# Mutating a nanobody against a bacterial DUF1902 domain-containing protein

The surface this nanobody covers on its target, a bacterial DUF1902 domain-containing protein, has two parts. One is a helix face that mixes aliphatic side chains with polar and charged ones. The other is a neighboring patch of strands and loops carrying acidic residues.

Target sequence: MSAMQKPLLIRVEWDEEAAVWSADSDDIPGLATEASTVDDLTDKLKQMIPELLVLNGIHLAGDIAYEILIRRFDSISAHAA

Starting nanobody (VHH): QVQLVESGGGLVQAGASLRLSCAASGSISSPIILSVGWYRQAPGKQRELVAAINNADRSTNYADSVKGRFTISRDRAKNMVYLQMNSLKPEDTAVYYCNFKLFRSGEPYDSWGQGTQVTVSS

Modelled complex:
């Protein structure tokens, strides 16, 4: 049995200028995609990850494990509404 | 199915500017986008690349004849691709086509718009 595969890491950040959630990964060459909501983005990633692995000639045994790390910085006013 | 619709073409005098727009719709969230770009075809000539953006690294590629005058850009939230055309010359007269190079189900393929006419008079 081969060693247990580490999950592919996908970074998701809010792109303030483009007003989208943006996804990329050092583990998945060519992953560069976006969506207006995190839910839509994660649904999109499920479809895209297998296709991107095929595109890159990457073959992984068994199920594809991946981890999504989502980051957003924001602030809120302390003033009364 | 990715559908592409171009707009912004027209008749202008040499030296003028135009901005072409390409609206992408349909199932654009499903296929892998490899590149987005603009091609053009003048009467009696072959379709040629004008400008393209590589999706993964966002690098741009321009035909030598348009470098410094044309700028490709993309609004990912609105699924729009633009071509800003400055200092237009009669040689730029052509039908301009939006193009997405896509990958789905293990196969690359192209999607094309219907084209928008740009005519530059001297």

None of these binders has been made or assayed, so all structures and binding effects are predictions. Numbering is sequential along each chain and follows no antibody scheme.

At the start, the binder's Ile32 (CDR1) and Phe103 (CDR3) lie against the helix, while the backbones of Ser105 and Gly106 hydrogen bond to target Glu51. CDR2 meets target Gly30 and Ala32. In the framework, Arg74 forms a salt bridge with target Glu34, and Arg76 with both Asp15 and Glu34. Each mutant is built on, and compared with, the best design so far, called the baseline.

## 1. F103Y

Phe103 in CDR3 rests on target Leu55, and tyrosine adds a hydroxyl to its ring. The predicted effect is negative. The new side chain cannot be placed reliably, but a polar tip plausibly suits this greasy spot poorly. Phenylalanine stays.

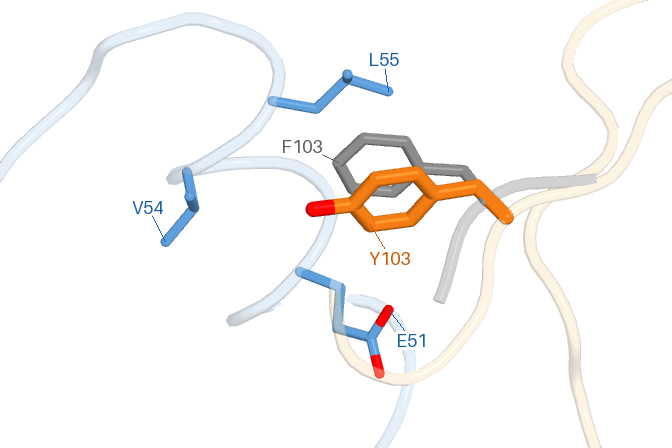
F103Y, with the old side chain in gray, the new one in orange, and target Glu51, Val54 and Leu55 in blue. In every panel, a dashed line is a polar contact in that particular model; the text counts only contacts that most of the models share.

## 2. F103L+S105E

Leucine replaces the ring on target Leu55, and glutamate replaces Ser105, whose backbone bonds to target Glu51. The pair is strongly disfavored by the calculation and is dropped. Neither residue has a dependable modelled position. Lost ring surface or repulsion from Glu51 could be responsible, and this mutant cannot separate them.

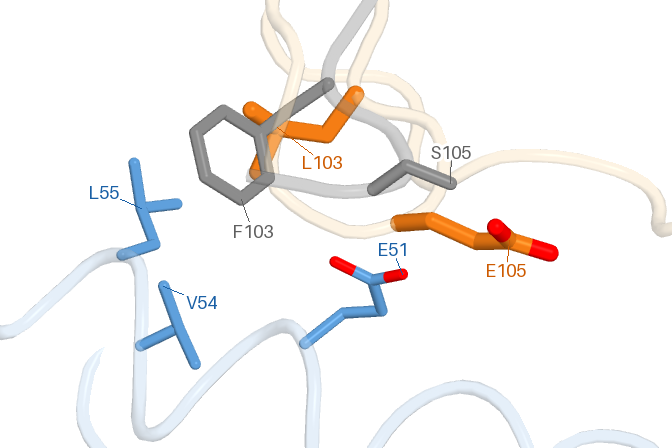
F103L+S105E laid onto the baseline pose, beside target Glu51, Val54 and Leu55.

## 3. S30H

Ser30 in CDR1 only grazes target Gln47 and Met48. With histidine here, the modelled interface improves, and S30H enters the baseline. The imidazole lies against target Lys44, so the larger side chain probably fills space that serine leaves empty.

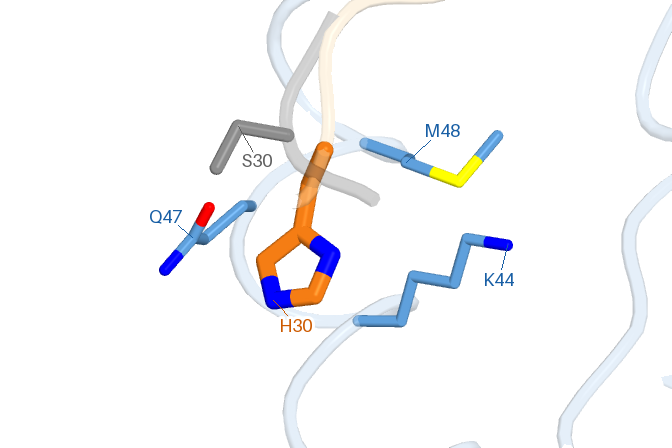
S30H next to target Lys44, Gln47 and Met48.

## 4. R104G

Arg104 in CDR3 makes marginal contact with target Gln47 and Glu51. Removing its side chain is computed to be favorable, and R104G is carried forward. Gly104 merely brushes Glu51, so no new contact explains the gain. Glycine may let the loop settle more comfortably.

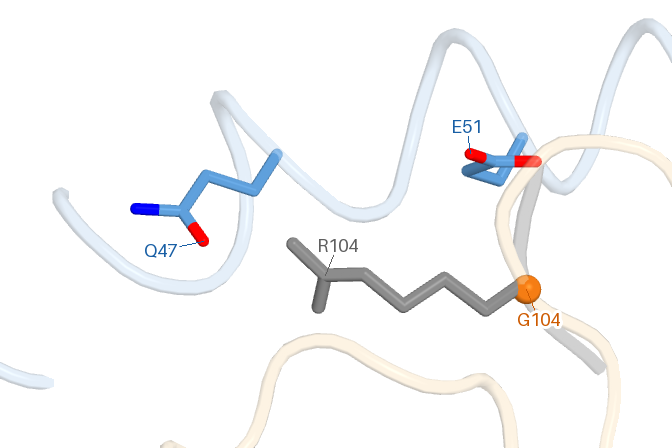
R104G with target Gln47 and Glu51.

## 5. S29N+R58H

Ser29 in CDR1 has no persistent target contact, and Arg58 in CDR2 skims target Ala32 and Glu34. Predicted affinity is much lower with both mutated, so the baseline stands. Asn29 reaches target Gln47, while His58 holds no lasting contact. Losing a positive charge near the acidic patch may matter, but neither mutation is tested alone.

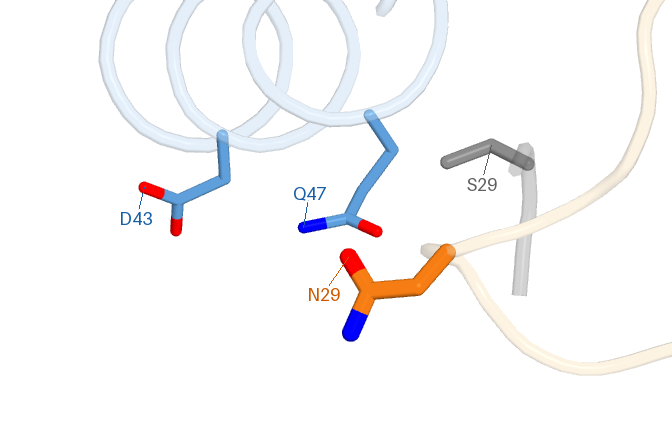
S29N near target Asp43 and Gln47, with the old binder laid onto the new pose.

## 6. S105M

Ser105 holds target Glu51 through its main chain. Methionine leaves predicted affinity about the same and is not adopted. The hydrogen bond persists, which suggests that the backbone does the work at this position.

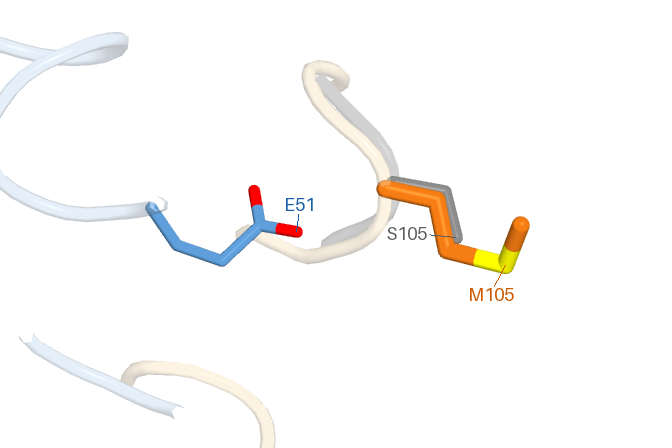
S105M beside target Glu51.

## 7. H30Q

In the current baseline, the binder's His30 leans on target Gln47. Glutamine is computed to be unfavorable, and histidine remains. Gln30 lies against target Lys44 instead, so simply reaching the helix seems insufficient. A flat ring may fit it better than a flexible amide.

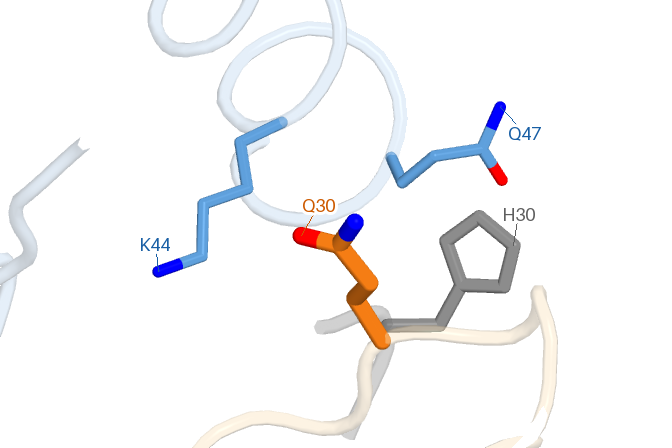
H30Q with target Lys44 and Gln47.

## 8. H30K

Lysine now replaces the same histidine on target Gln47. The modelled interface deteriorates sharply, and the mutation is discarded. The placement of Lys30 is uncertain, though repulsion from nearby target Lys44 could add to the cost of losing the ring.

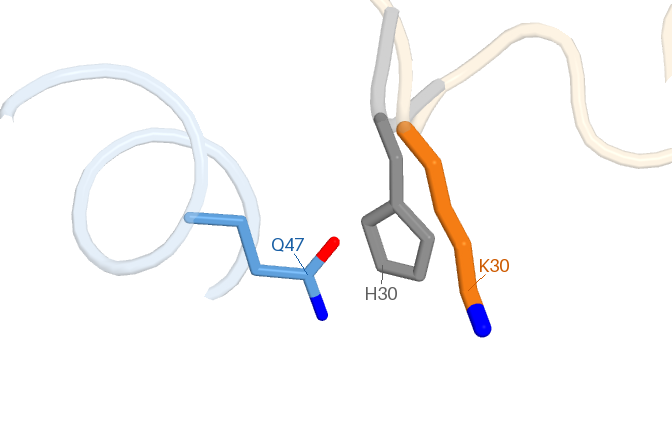
H30K beside target Gln47.

## 9. I32V+N55I

Ile32 in CDR1 sits against target Met48, Glu51 and Leu52, while Asn55 in CDR2 hydrogen bonds to the backbone of target Ala32. The double mutant is favored by the calculation and becomes the baseline.

Val32 keeps Met48 and Leu52 but no longer presses on Glu51. Ile55 gives up the hydrogen bond and only grazes Ala32. Elsewhere, the binder's His30 gains a backbone hydrogen bond to target Gln47, and Arg76 gains a hydrogen bond to target Ser22. The binder may be seating itself a little differently, but neither mutation can take the credit alone.

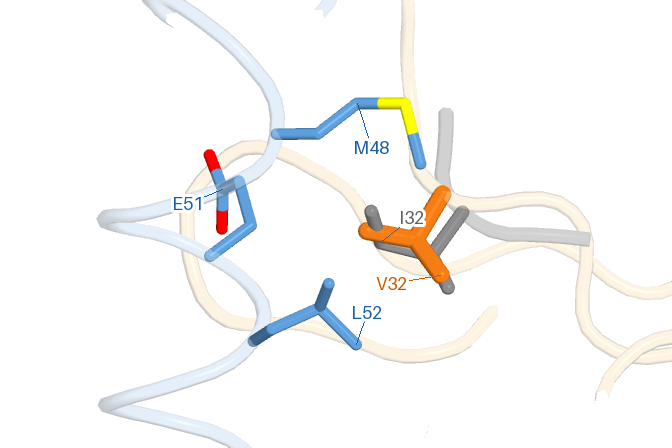
I32V among target Met48, Glu51 and Leu52.

## 10. F103L

Phe103 now spans target Glu51, Val54 and Leu55. The predicted effect of leucine alone is strongly negative, so the ring stays. Leu103 retains Glu51 and Leu55 but loses Val54, suggesting that this site needs breadth as well as hydrophobicity. This mutation could also account for the result of mutant 2.

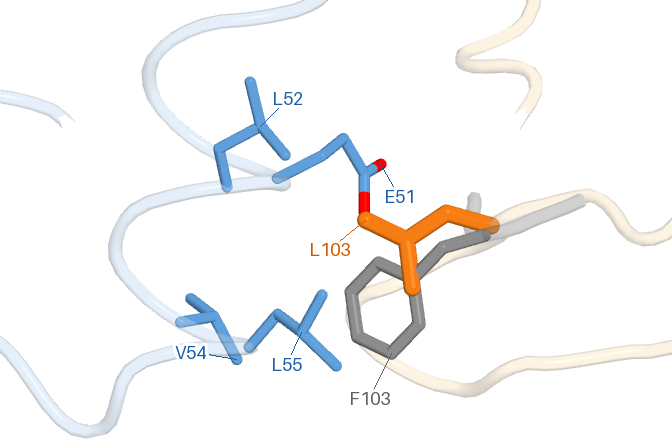
F103L against target Glu51, Leu52, Val54 and Leu55.

## 11. G106K

Gly106 in CDR3 bonds to target Glu51 through its backbone, and lysine adds a long, positive side chain. Predicted affinity is far lower, and glycine is retained. No trustworthy placement emerges for Lys106. Crowding or backbone strain may outweigh any attraction to the glutamate.

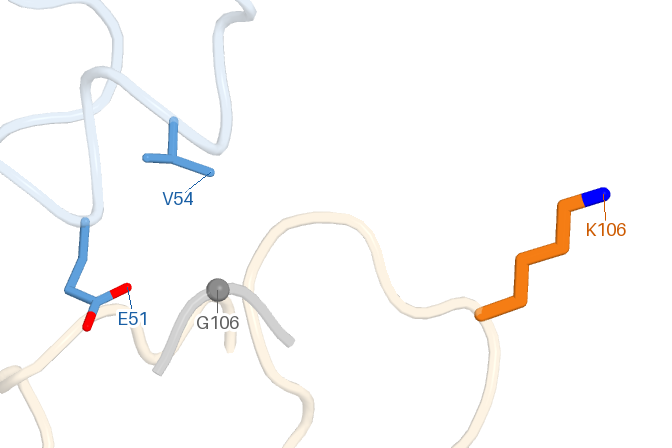
G106K laid onto the baseline pose, near target Glu51 and Val54.

## 12. L34A

Leu34 in CDR1 has only a glancing contact with target Leu55. Trimming it to alanine is computed to be highly unfavorable, and leucine stays. The position of Ala34 is poorly defined. So light a contact hardly explains the loss, and the leucine may instead support the binder's own loops.

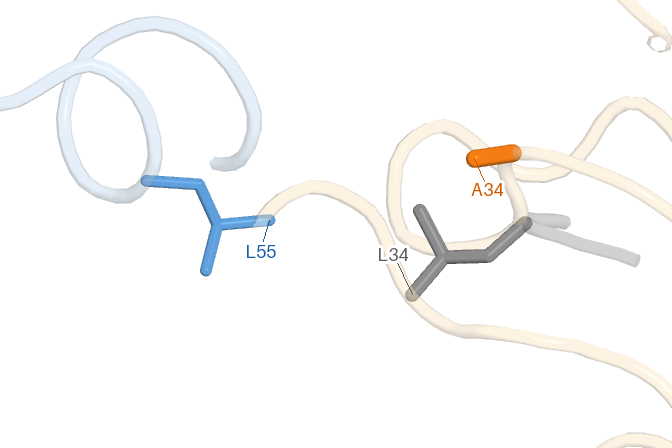
L34A near target Leu55.

## 13. L34F

The same leucine, at the edge of target Leu55, becomes a larger aromatic residue. The modelled interface deteriorates, leaving the baseline as it is. Phe34 makes no consistent target contact. Taken with the alanine result, this suggests a space shaped for leucine.

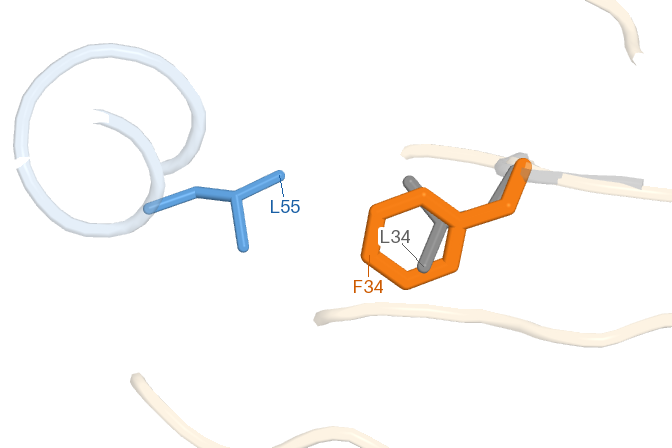
L34F near target Leu55.

## 14. G106T

Threonine puts a short, branched side chain on Gly106, the backbone partner of target Glu51. It is heavily disfavored by the calculation and is not kept. Thr106 cannot be located with confidence. Branching close to the main chain may obstruct the loop shape that the bond requires.

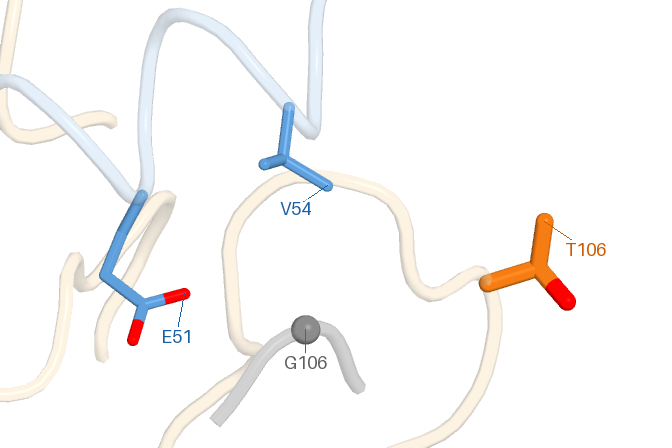
G106T superimposed on the baseline pose, with target Glu51 and Val54.

## 15. I28Q+G106I

Ile28 in CDR1 lightly touches target Gln47, and Gly106 bonds to target Glu51. The predicted effect of mutating both is strongly negative, and both are set aside. Neither new residue is reliably placed. The earlier results at position 106 make isoleucine a suspect, while the effect of I28Q remains unknown.

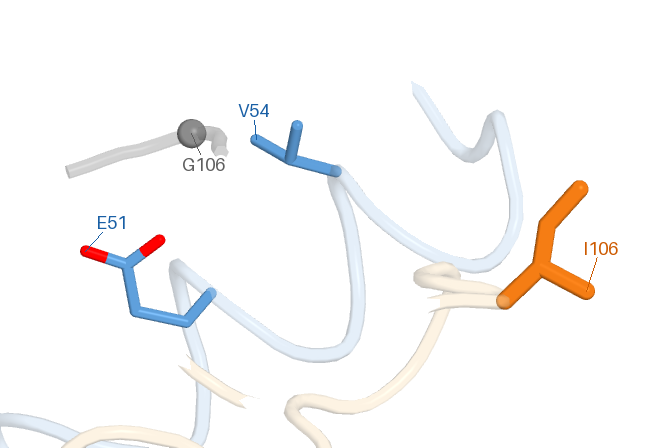
G106I laid onto the baseline pose, beside target Glu51 and Val54.

## 16. I55V

Ile55 in CDR2 just reaches target Ala32. Shortening it to valine is computed to be about neutral, and the baseline keeps isoleucine. Val55 makes the same faint contact. The hydrogen bond from the binder's Arg76 to target Ser22 disappears, hinting that it contributes little.

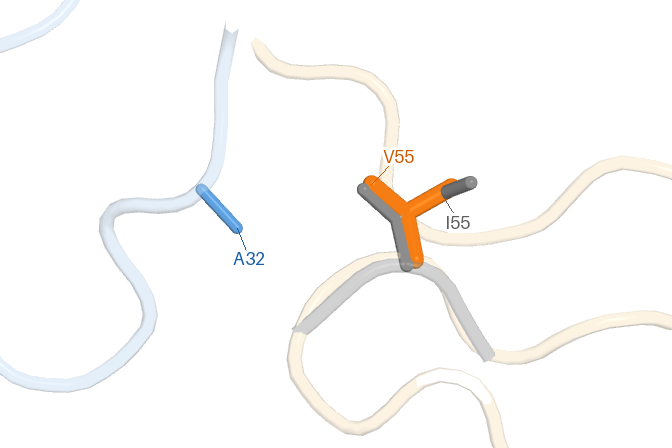
I55V next to target Ala32.

## 17. G106N

Asparagine, which can often adopt glycine-like backbone angles, replaces the glycine bonded to target Glu51. The modelled interface deteriorates severely, so glycine stays. The geometry of Asn106 is unresolved, but a lack of room for its side chain would fit the result.

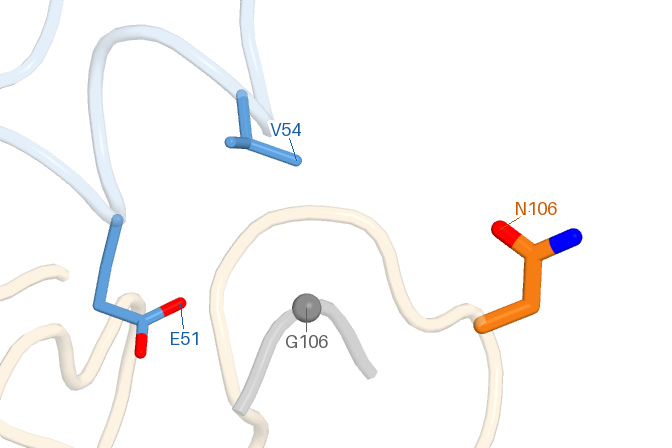
G106N overlaid on the baseline pose, with target Glu51 and Val54.

## 18. A56S

Ala56 in CDR2 nestles against target Gly30, and serine adds a hydroxyl. Predicted affinity is essentially unchanged, and alanine is retained. Ser56 keeps the contact, so this target loop appears to accept either small residue.

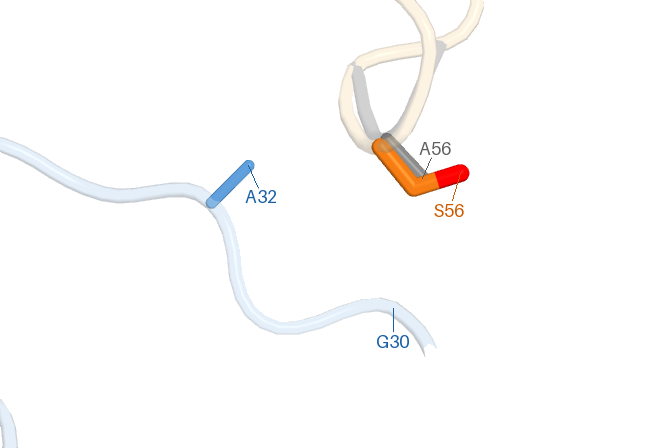
A56S with target Gly30 and Ala32.

## 19. G106A

Alanine adds a methyl group to Gly106, whose main chain engages target Glu51. Predicted affinity is much lower, and the mutation is dropped. Ala106 has no well-defined placement. Since even a methyl is costly, the site probably depends on glycine's small size, its backbone freedom, or both.

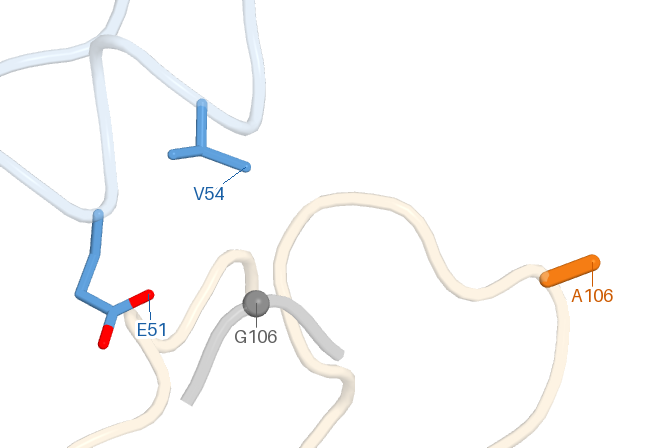
G106A laid onto the baseline pose, near target Glu51 and Val54.

## The best design and what the target wants

The best design is mutant 9, which carries S30H+I32V+N55I+R104G. It is computed to be far more favorable than the start, with moderate confidence in its predicted interface.

Final sequence: QVQLVESGGGLVQAGASLRLSCAASGSISHPVILSVGWYRQAPGKQRELVAAINIADRSTNYADSVKGRFTISRDRAKNMVYLQMNSLKPEDTAVYYCNFKLFGSGEPYDSWGQGTQVTVSS

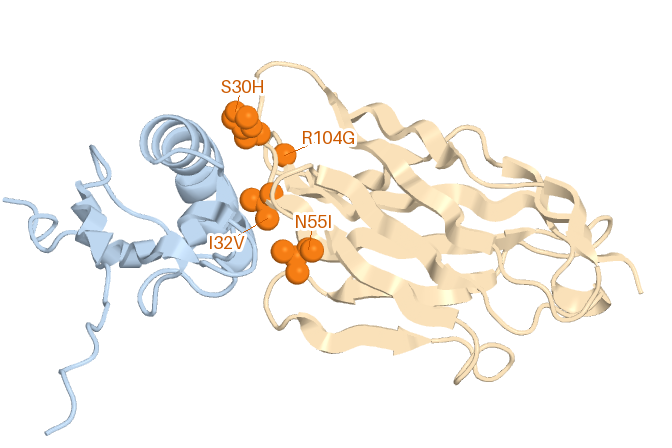
The final complex, with the target in pale blue, the binder in pale orange, and side chains that differ from the start as orange spheres.

Along the helix, the predictions favor closely fitted side chains. The binder's Phe103 spreads an aromatic ring over target Glu51, Val54 and Leu55. His30 meets target Lys44 and Gln47, and the compact, aliphatic Val32 covers target Met48 and Leu52, although its benefit is seen only together with Ile55.

Around target Glu51, the predictions favor backbone hydrogen bonds from binder positions 105 and 106, with glycine at 106 and, in preference to arginine, at 104. On the acidic strands, the binder's Arg74 and Arg76 keep their modelled salt bridges, though no mutant tests them. There is some latitude at binder positions 55 (isoleucine or valine), 56 (alanine or serine) and 105 (serine or methionine).

The calculations argue against adding a side chain at 106, using leucine or tyrosine at 103, placing glutamine or lysine at 30, or combining S29N with R58H. They also favor leaving Leu34 alone, even though it scarcely meets the target.